The surface that this nanobody covers on its target, a Rieske domain-containing protein from Thermodesulfobacteriales, is built from short strands and adjoining loops. It offers exposed backbone and nonpolar side chains, bordered by polar and charged groups. All structures and binding effects here are model predictions, and experiments might show something different.

The target sequence is MKKNSRRDFLAVGAKLFLGGLAATGFYMAFHTFPRPPKKIFIKKEEIKNKDFYVAEDFFLVKKHKSWLALSRRCPHLGCRVNFDPRQGIFICPCHQSRFTKTGRYIAGPAKKDLDVLTIMPKEGGFIVELPG

The starting nanobody is QVQLQESGGGLVQAGGSLRLSCAASGRTFSIYAMGWFRQAPGKEREFVAAIKLSDGSTYDADSVKGRFAISRDNAKNTVYLQMNSLKPEDTAVYYCAAVSSRNRNFLNLDELYWGQGTQVTVSS

Here is the predicted structure of the unmutated complex.
């Protein structure tokens, strides 16, 4: 076996290994770094005279003089939480975690409250911020 | 529980610049976001800018976008408002505000922590 052939084999292996590390590092960085939040504008007319508002990815609940924005993402496995008007609670359809109207954990495998989302002022209404 | 102290206000000519500071003290670990509101005589207090302390995301009112910039120094529990290209319409008392991690709602002024305010006067 020629020494040059062994050296060439090791050099190719080293290049493939380093390429694999770079690709793995990029994948991990891309999937572990936080993504920019989504900003959803809510016109004040859309919520006028309402105490409760259902959006695609969040609920708005009026609490005294303030709004509370609650993620519809269940803390257990990320299923979309729904409102049950009969019981006046939020229920995850996947594993039946239950939350109060203000998003506090009641029962089920979630074992923590619904995430509270950021609300910021904007002319004509406000912004609800969703994680990216 | 949380106390906010503004500084940096004053008199400046139109087109000039001014930098406001707001230092937080007390139970600062509970602060989620800090920002600025302003109130001109006879008008309601209006939102100017805010910054999230965790990731530095910023929010600006349309009336100041491109002219004002909010920034933070988490080590000093301080936020700054850099005000450029000032106009007489920017004349107001500027108030620092903070919101807790449990609330996260800058819309309801009654639930914010407030500083005492600092006067900014822009002369023509």

Numbering runs sequentially along each chain, without an antibody scheme. The binder's CDR3 loop lies along target V116 to P121 and also reaches S66, W67 and F126. CDR2 meets target K39, M120 and E129, CDR1 touches T118, and framework F47 rests on P121. Each variant is made from the best design so far, the incumbent, and compared with it.

L107Q/D110L, placed in the starting design, shifts predicted binding very unfavorably. Binder L107 in CDR3 sits against target I119, P121 and F126, whereas D110 only grazes K65. The variant has no reliable docked arrangement. A polar amide on that nonpolar patch is a plausible cause, although the two substitutions cannot be separated.

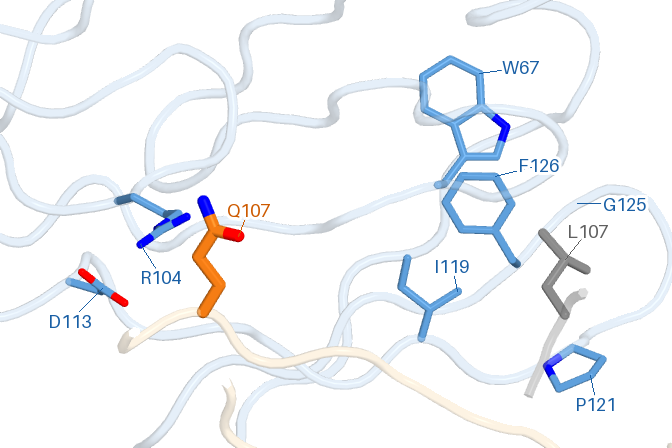
L107Q overlaid on the starting pose near target I119, P121 and F126, with the old side chain gray, the new one orange and target residues blue. Throughout, dashed lines are the polar contacts of just the one model drawn; a bond that most other predictions lack is treated as absent in the text.

L107F, compared with the incumbent, is predicted to reduce affinity. The phenyl ring keeps leucine's contacts with target P121 and F126 but no longer reaches I119. Since both side chains are hydrophobic, the difference probably lies in how they fit.

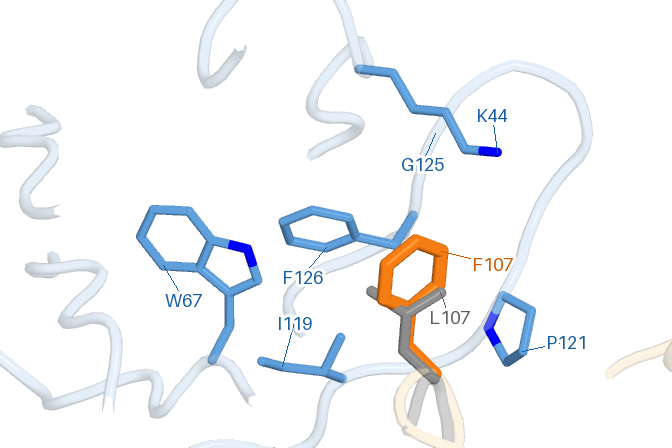
L107F beside target I119, P121 and F126.

Following Y32L, modelled binding is enhanced, and this variant becomes the incumbent. In CDR1, leucine still packs against target T118 but gives up tyrosine's hydrogen bond to it. Binder R104 now bonds to T118, and N108 to target S66, while binder A50 loses contact with M120 and D62 loses its salt bridge to K122. The smaller side chain may let CDR3 settle differently, though this mixed exchange gives no single explanation.

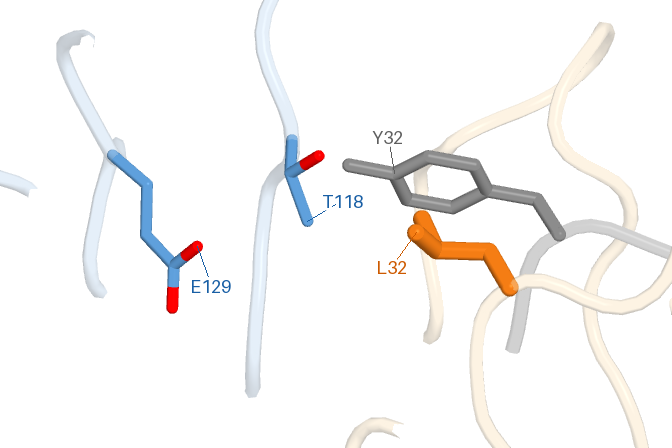
Y32L with target T118 and E129.

With N105L/L107A, the binder is expected to hold the target far less firmly, and no dependable pose emerges. In the incumbent, N105 hydrogen-bonds to the backbone of target W67 and leans on I119, while L107 covers P121 and F126. Leucine cannot make that side-chain bond and alanine offers little surface, so either loss could be responsible.

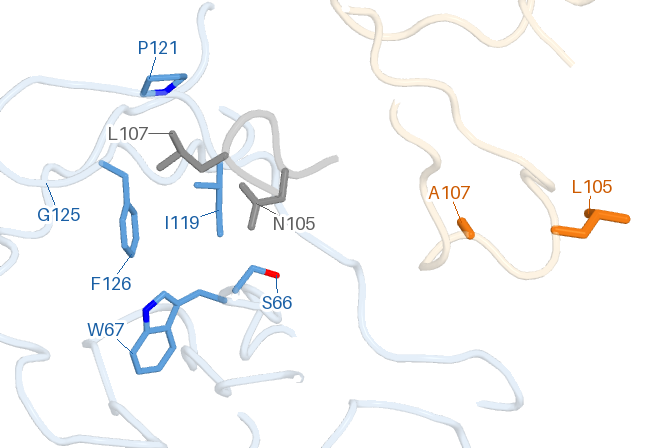
N105L/L107A overlaid on the incumbent's pose, near target W67, I119, P121 and F126.

For the S57R variant, the computed interface binds much worse. Binder S57 in CDR2 only brushes target K39, yet with arginine the complex cannot be placed with confidence. The slight original contact does not explain this, although a positive charge near K39 and the binder's own K52 could be unwelcome.

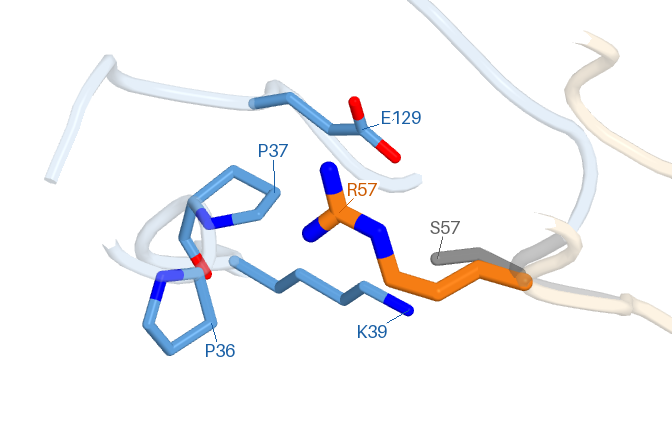
S57R overlaid on the incumbent's pose, near target P37, K39 and E129.

D55Y/S57Y, introduced into the incumbent, leaves predicted binding about where it was and is not carried forward. The original CDR2 residues scarcely touch the target, whereas Y55 packs on target P34 and Y57 on P36 and P37. Binder R104 also gains contact with L117, but K52 stops packing against E129. Aromatic rings suit proline surfaces, yet the added contact brings no clear net benefit. Position 57 evidently can accept bulk, at least in this pairing.

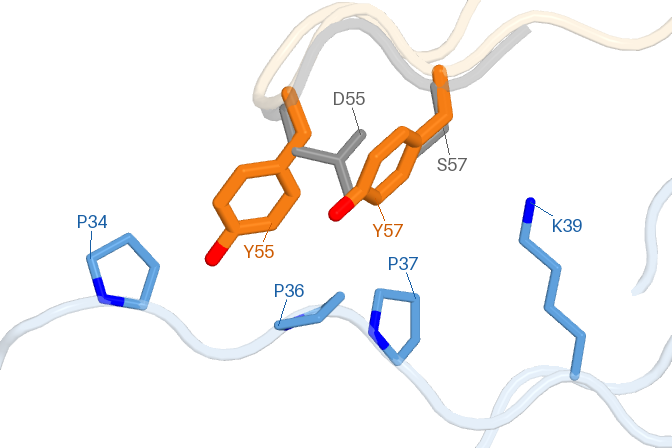
D55Y/S57Y with target P34, P36, P37 and K39.

Y59D is predicted to reduce affinity sharply relative to the incumbent. Binder Y59 in CDR2 packs against target K39 and M120 and hydrogen-bonds to K39 and E129. Aspartate, which yields no trustworthy pose, lacks the ring's reach and brings negative charge toward E129. The site appears to need tyrosine's combination of a flat surface and a polar tip.

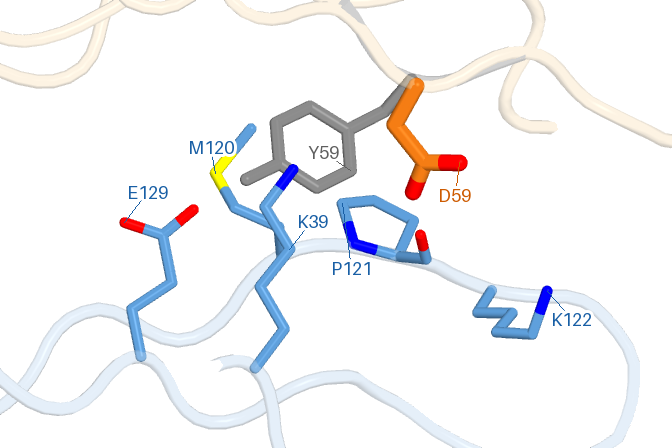
Y59D overlaid on the incumbent's pose, near target K39, M120 and E129.

Following L107I, computed binding is greatly reduced. Leucine's packing against target P121 and F126 gives way to an uncertain placement of the binder. Isoleucine has the same size but branches nearer the backbone, which suggests that shape or loop conformation matters here beyond hydrophobicity.

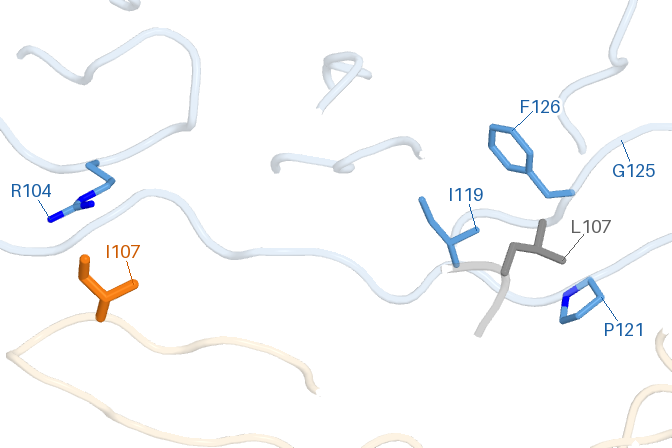
L107I overlaid on the incumbent's pose, near target I119, P121 and F126.

With K52R/L107F, the modelled binder holds the target much less firmly and has no settled pose. Binder K52 in CDR2 ordinarily packs against target E129 and forms a salt bridge with it, while L107 meets P121 and F126. Arginine keeps the charge but changes its geometry. L107F was already unfavorable in the starting design, so arginine's share of the loss is unclear.

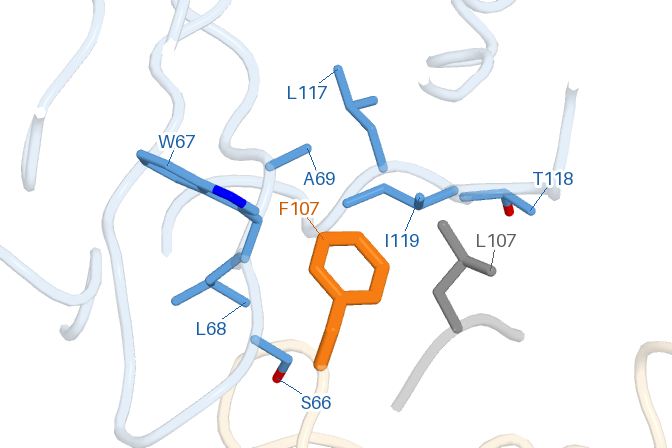
L107F overlaid on the incumbent's pose, with target S66 to A69 and L117 to I119.

For the R104L/F106M variant, the interface is predicted to bind far worse, with no convincing docking. Binder R104 packs on target V116 and hydrogen-bonds to its backbone and to T118, while F106 covers M120 and P121. Both also pair through their main chains with target I119. The substitutions keep those main-chain groups, so the lost guanidinium, the lost ring or both may be what holds this stretch of CDR3 in position.

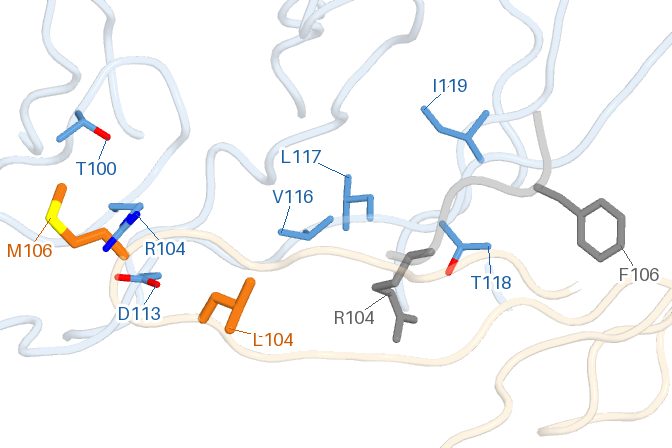
R104L/F106M overlaid on the incumbent's pose, along target V116 to I119.

K52H, placed in the incumbent, shifts modelled binding strongly for the worse. Histidine only skims target M120 and E129, and lysine's salt bridge disappears. Elsewhere, a hydrogen bond to target S66 passes from binder N108 to N105. Histidine is shorter and mostly uncharged at neutral pH, so this single substitution argues that charge pairing with E129 matters.

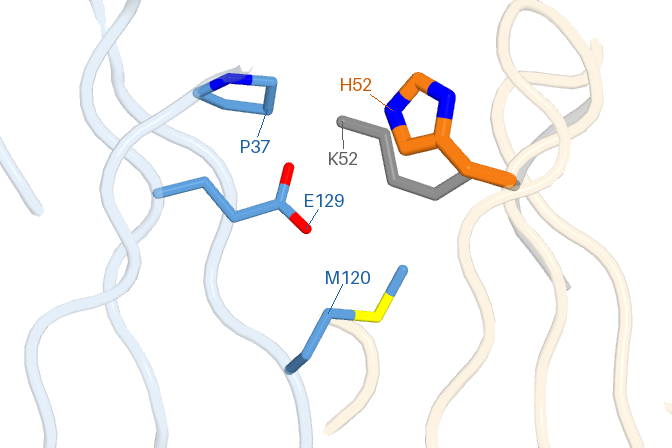
K52H with target P37, M120 and E129.

N105Q, compared with the incumbent, is predicted to lower affinity greatly. Asparagine bonds to the backbone of target W67 while resting on I119, and glutamine leaves the binding mode unresolved. The amide is retained, but an extra methylene probably carries it past a backbone partner that has little freedom to follow.

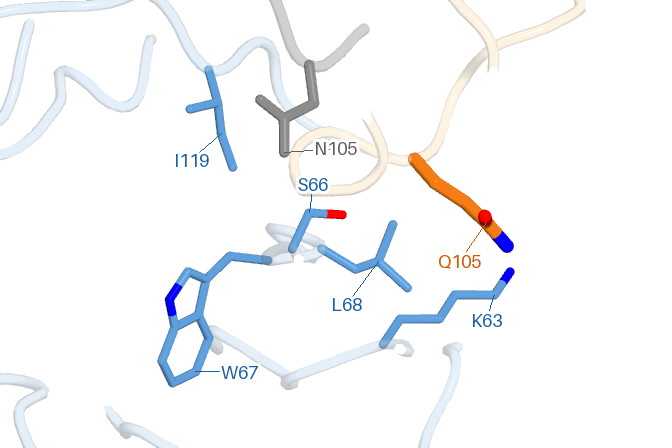
N105Q overlaid on the incumbent's pose, near target S66, W67 and I119.

Following K52R/R104L, expected binding is severely reduced, and the pose becomes unreliable. The pair alters both the lysine that bridges to target E129 and the arginine that bonds to V116 and T118. Each substitution has appeared in another unfavorable pair, but neither has been tested alone, so the cost cannot be assigned.

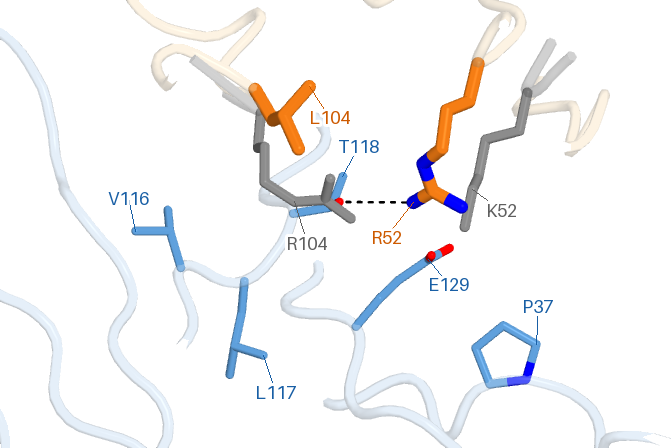
K52R/R104L with target V116, L117, T118 and E129.

With F29S, the binder is predicted to hold the target about as firmly, and the incumbent stays. Neither side chain at this CDR1 position makes a lasting target contact, which fits the outcome. Binder K65 comes near the like-charged target K122, without evident cost.

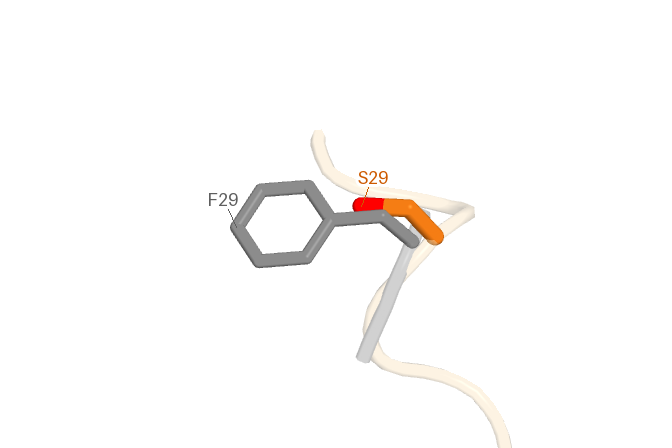
F29S, with no target residue close enough to be drawn.

For the N108D variant, the modelled interface binds better, and the substitution joins Y32L in the incumbent. Aspartate in CDR3 still packs against target S66 but loses asparagine's hydrogen bond to it, which binder N105 takes up. The negative charge may complement nearby target K63 and K65, although no salt bridge appears and the contacts alone do not explain the gain.

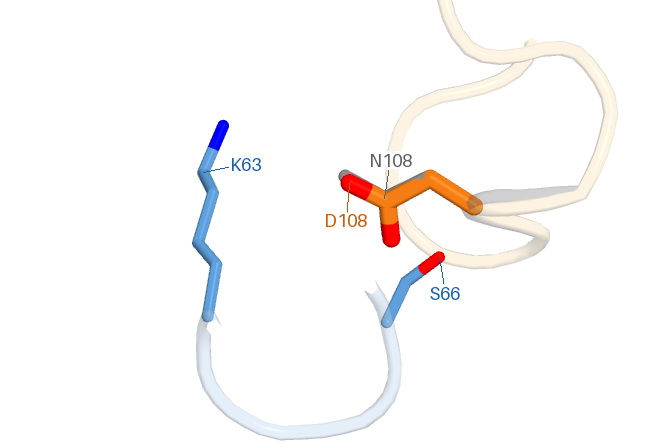
N108D with target K63 and S66.

L32H/L107Y, placed in the incumbent, shifts predicted binding favorably, and both substitutions are kept. Histidine replaces leucine's packing on target T118 with a hydrogen bond, while tyrosine keeps P121 and F126 and extends to G125. Binder A50 regains M120, D108 bonds to the W67 backbone, and D62 stops packing on E123. Binder R104 gains packing on L117 but loses its hydrogen bonds to V116 and T118. Neither substitution can be credited alone, and the earlier L107F result cautions against assuming that any aromatic ring would serve.

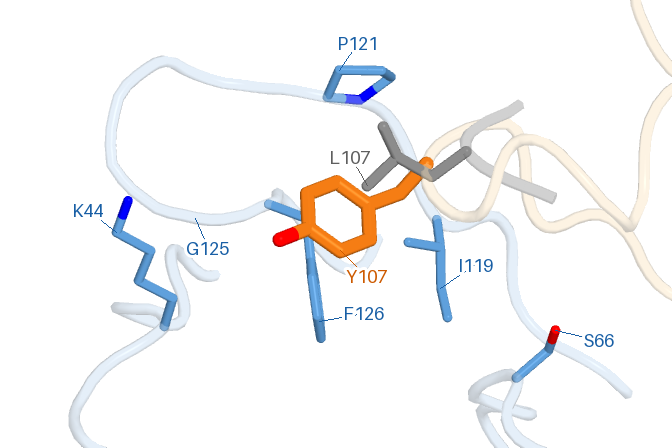
L107Y with target I119, P121, G125 and F126.

H32R, compared with this incumbent, is predicted to reduce affinity sharply. Histidine hydrogen-bonds to target T118, whereas arginine gives no credible pose. Leucine is accepted here without any such bond, so arginine's length or charge, close to the binder's own R104, is a likelier cause than the missing bond.

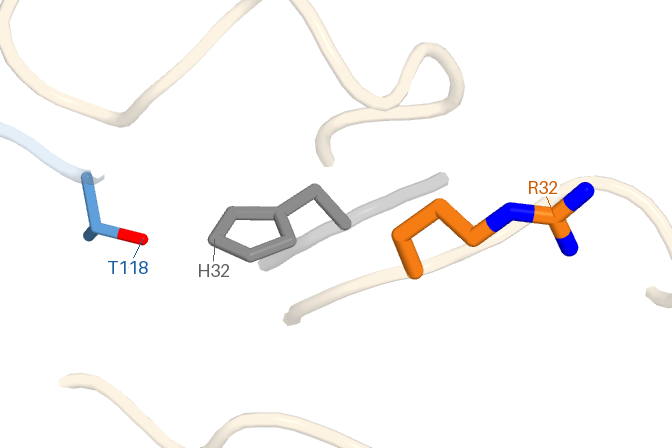
H32R overlaid on the incumbent's pose, beside target T118.

Following D108I, computed binding is much reduced. Isoleucine still packs against target S66 but cannot make aspartate's hydrogen bond to the W67 backbone, and binder E111 loses its bond to S66. This polar edge seems poorly suited to a branched hydrocarbon.

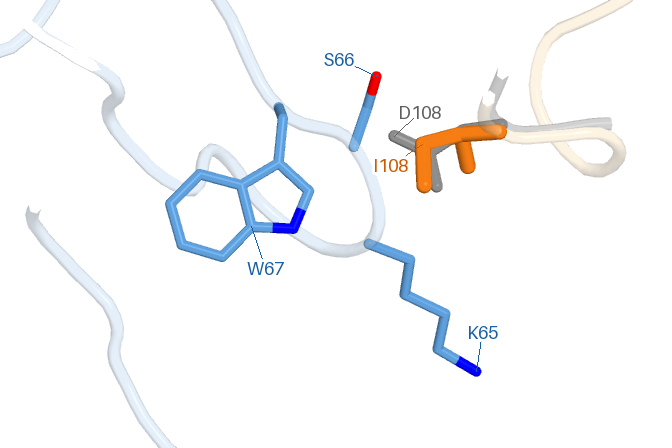
D108I with target K65, S66 and W67.

The best design overall carries Y32H/L107Y/N108D relative to the start. It is predicted to bind far better than the starting nanobody, with a confidently modelled interface.

Its sequence is QVQLQESGGGLVQAGGSLRLSCAASGRTFSIHAMGWFRQAPGKEREFVAAIKLSDGSTYDADSVKGRFAISRDNAKNTVYLQMNSLKPEDTAVYYCAAVSSRNRNFYDLDELYWGQGTQVTVSS

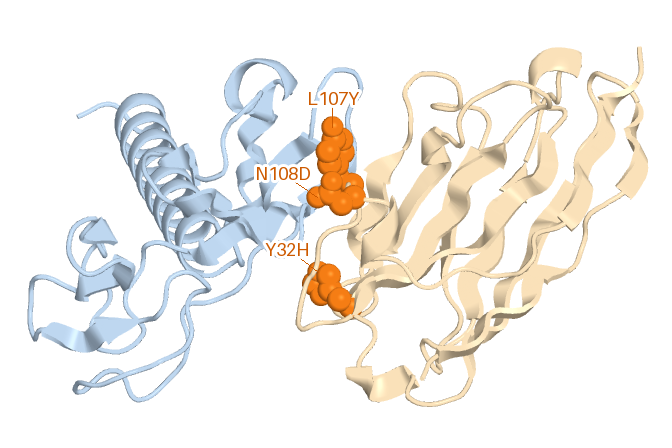
The whole final complex, with the target pale blue, the binder pale orange and the side chains that differ from the start as orange spheres.

The predictions favor a binder whose CDR3 pairs its backbone with target I119, with R104 lying on V116 and L117 and F106 on M120 and P121, although these two side chains were changed only in combinations. Position 105 favors asparagine's short amide for the W67 backbone, and position 108 a small polar group beside S66, preferably aspartate. Position 107 needs a well-fitted cover for P121 and F126, supplied by leucine or, together with H32, by tyrosine. In CDR2, the predictions favor K52 for the salt bridge to target E129 and Y59 for spanning K39, M120 and E129. At position 32, a medium-sized leucine or histidine suits target T118.

The substitutions to avoid, by the same predictions, are arginine at 32 or 57, histidine at 52, aspartate at 59 and isoleucine at 108. Even conservative exchanges are costly along CDR3, including glutamine at 105 and isoleucine or phenylalanine at 107. Changing position 29 or adding aromatic contact with the peripheral prolines brings no clear predicted gain.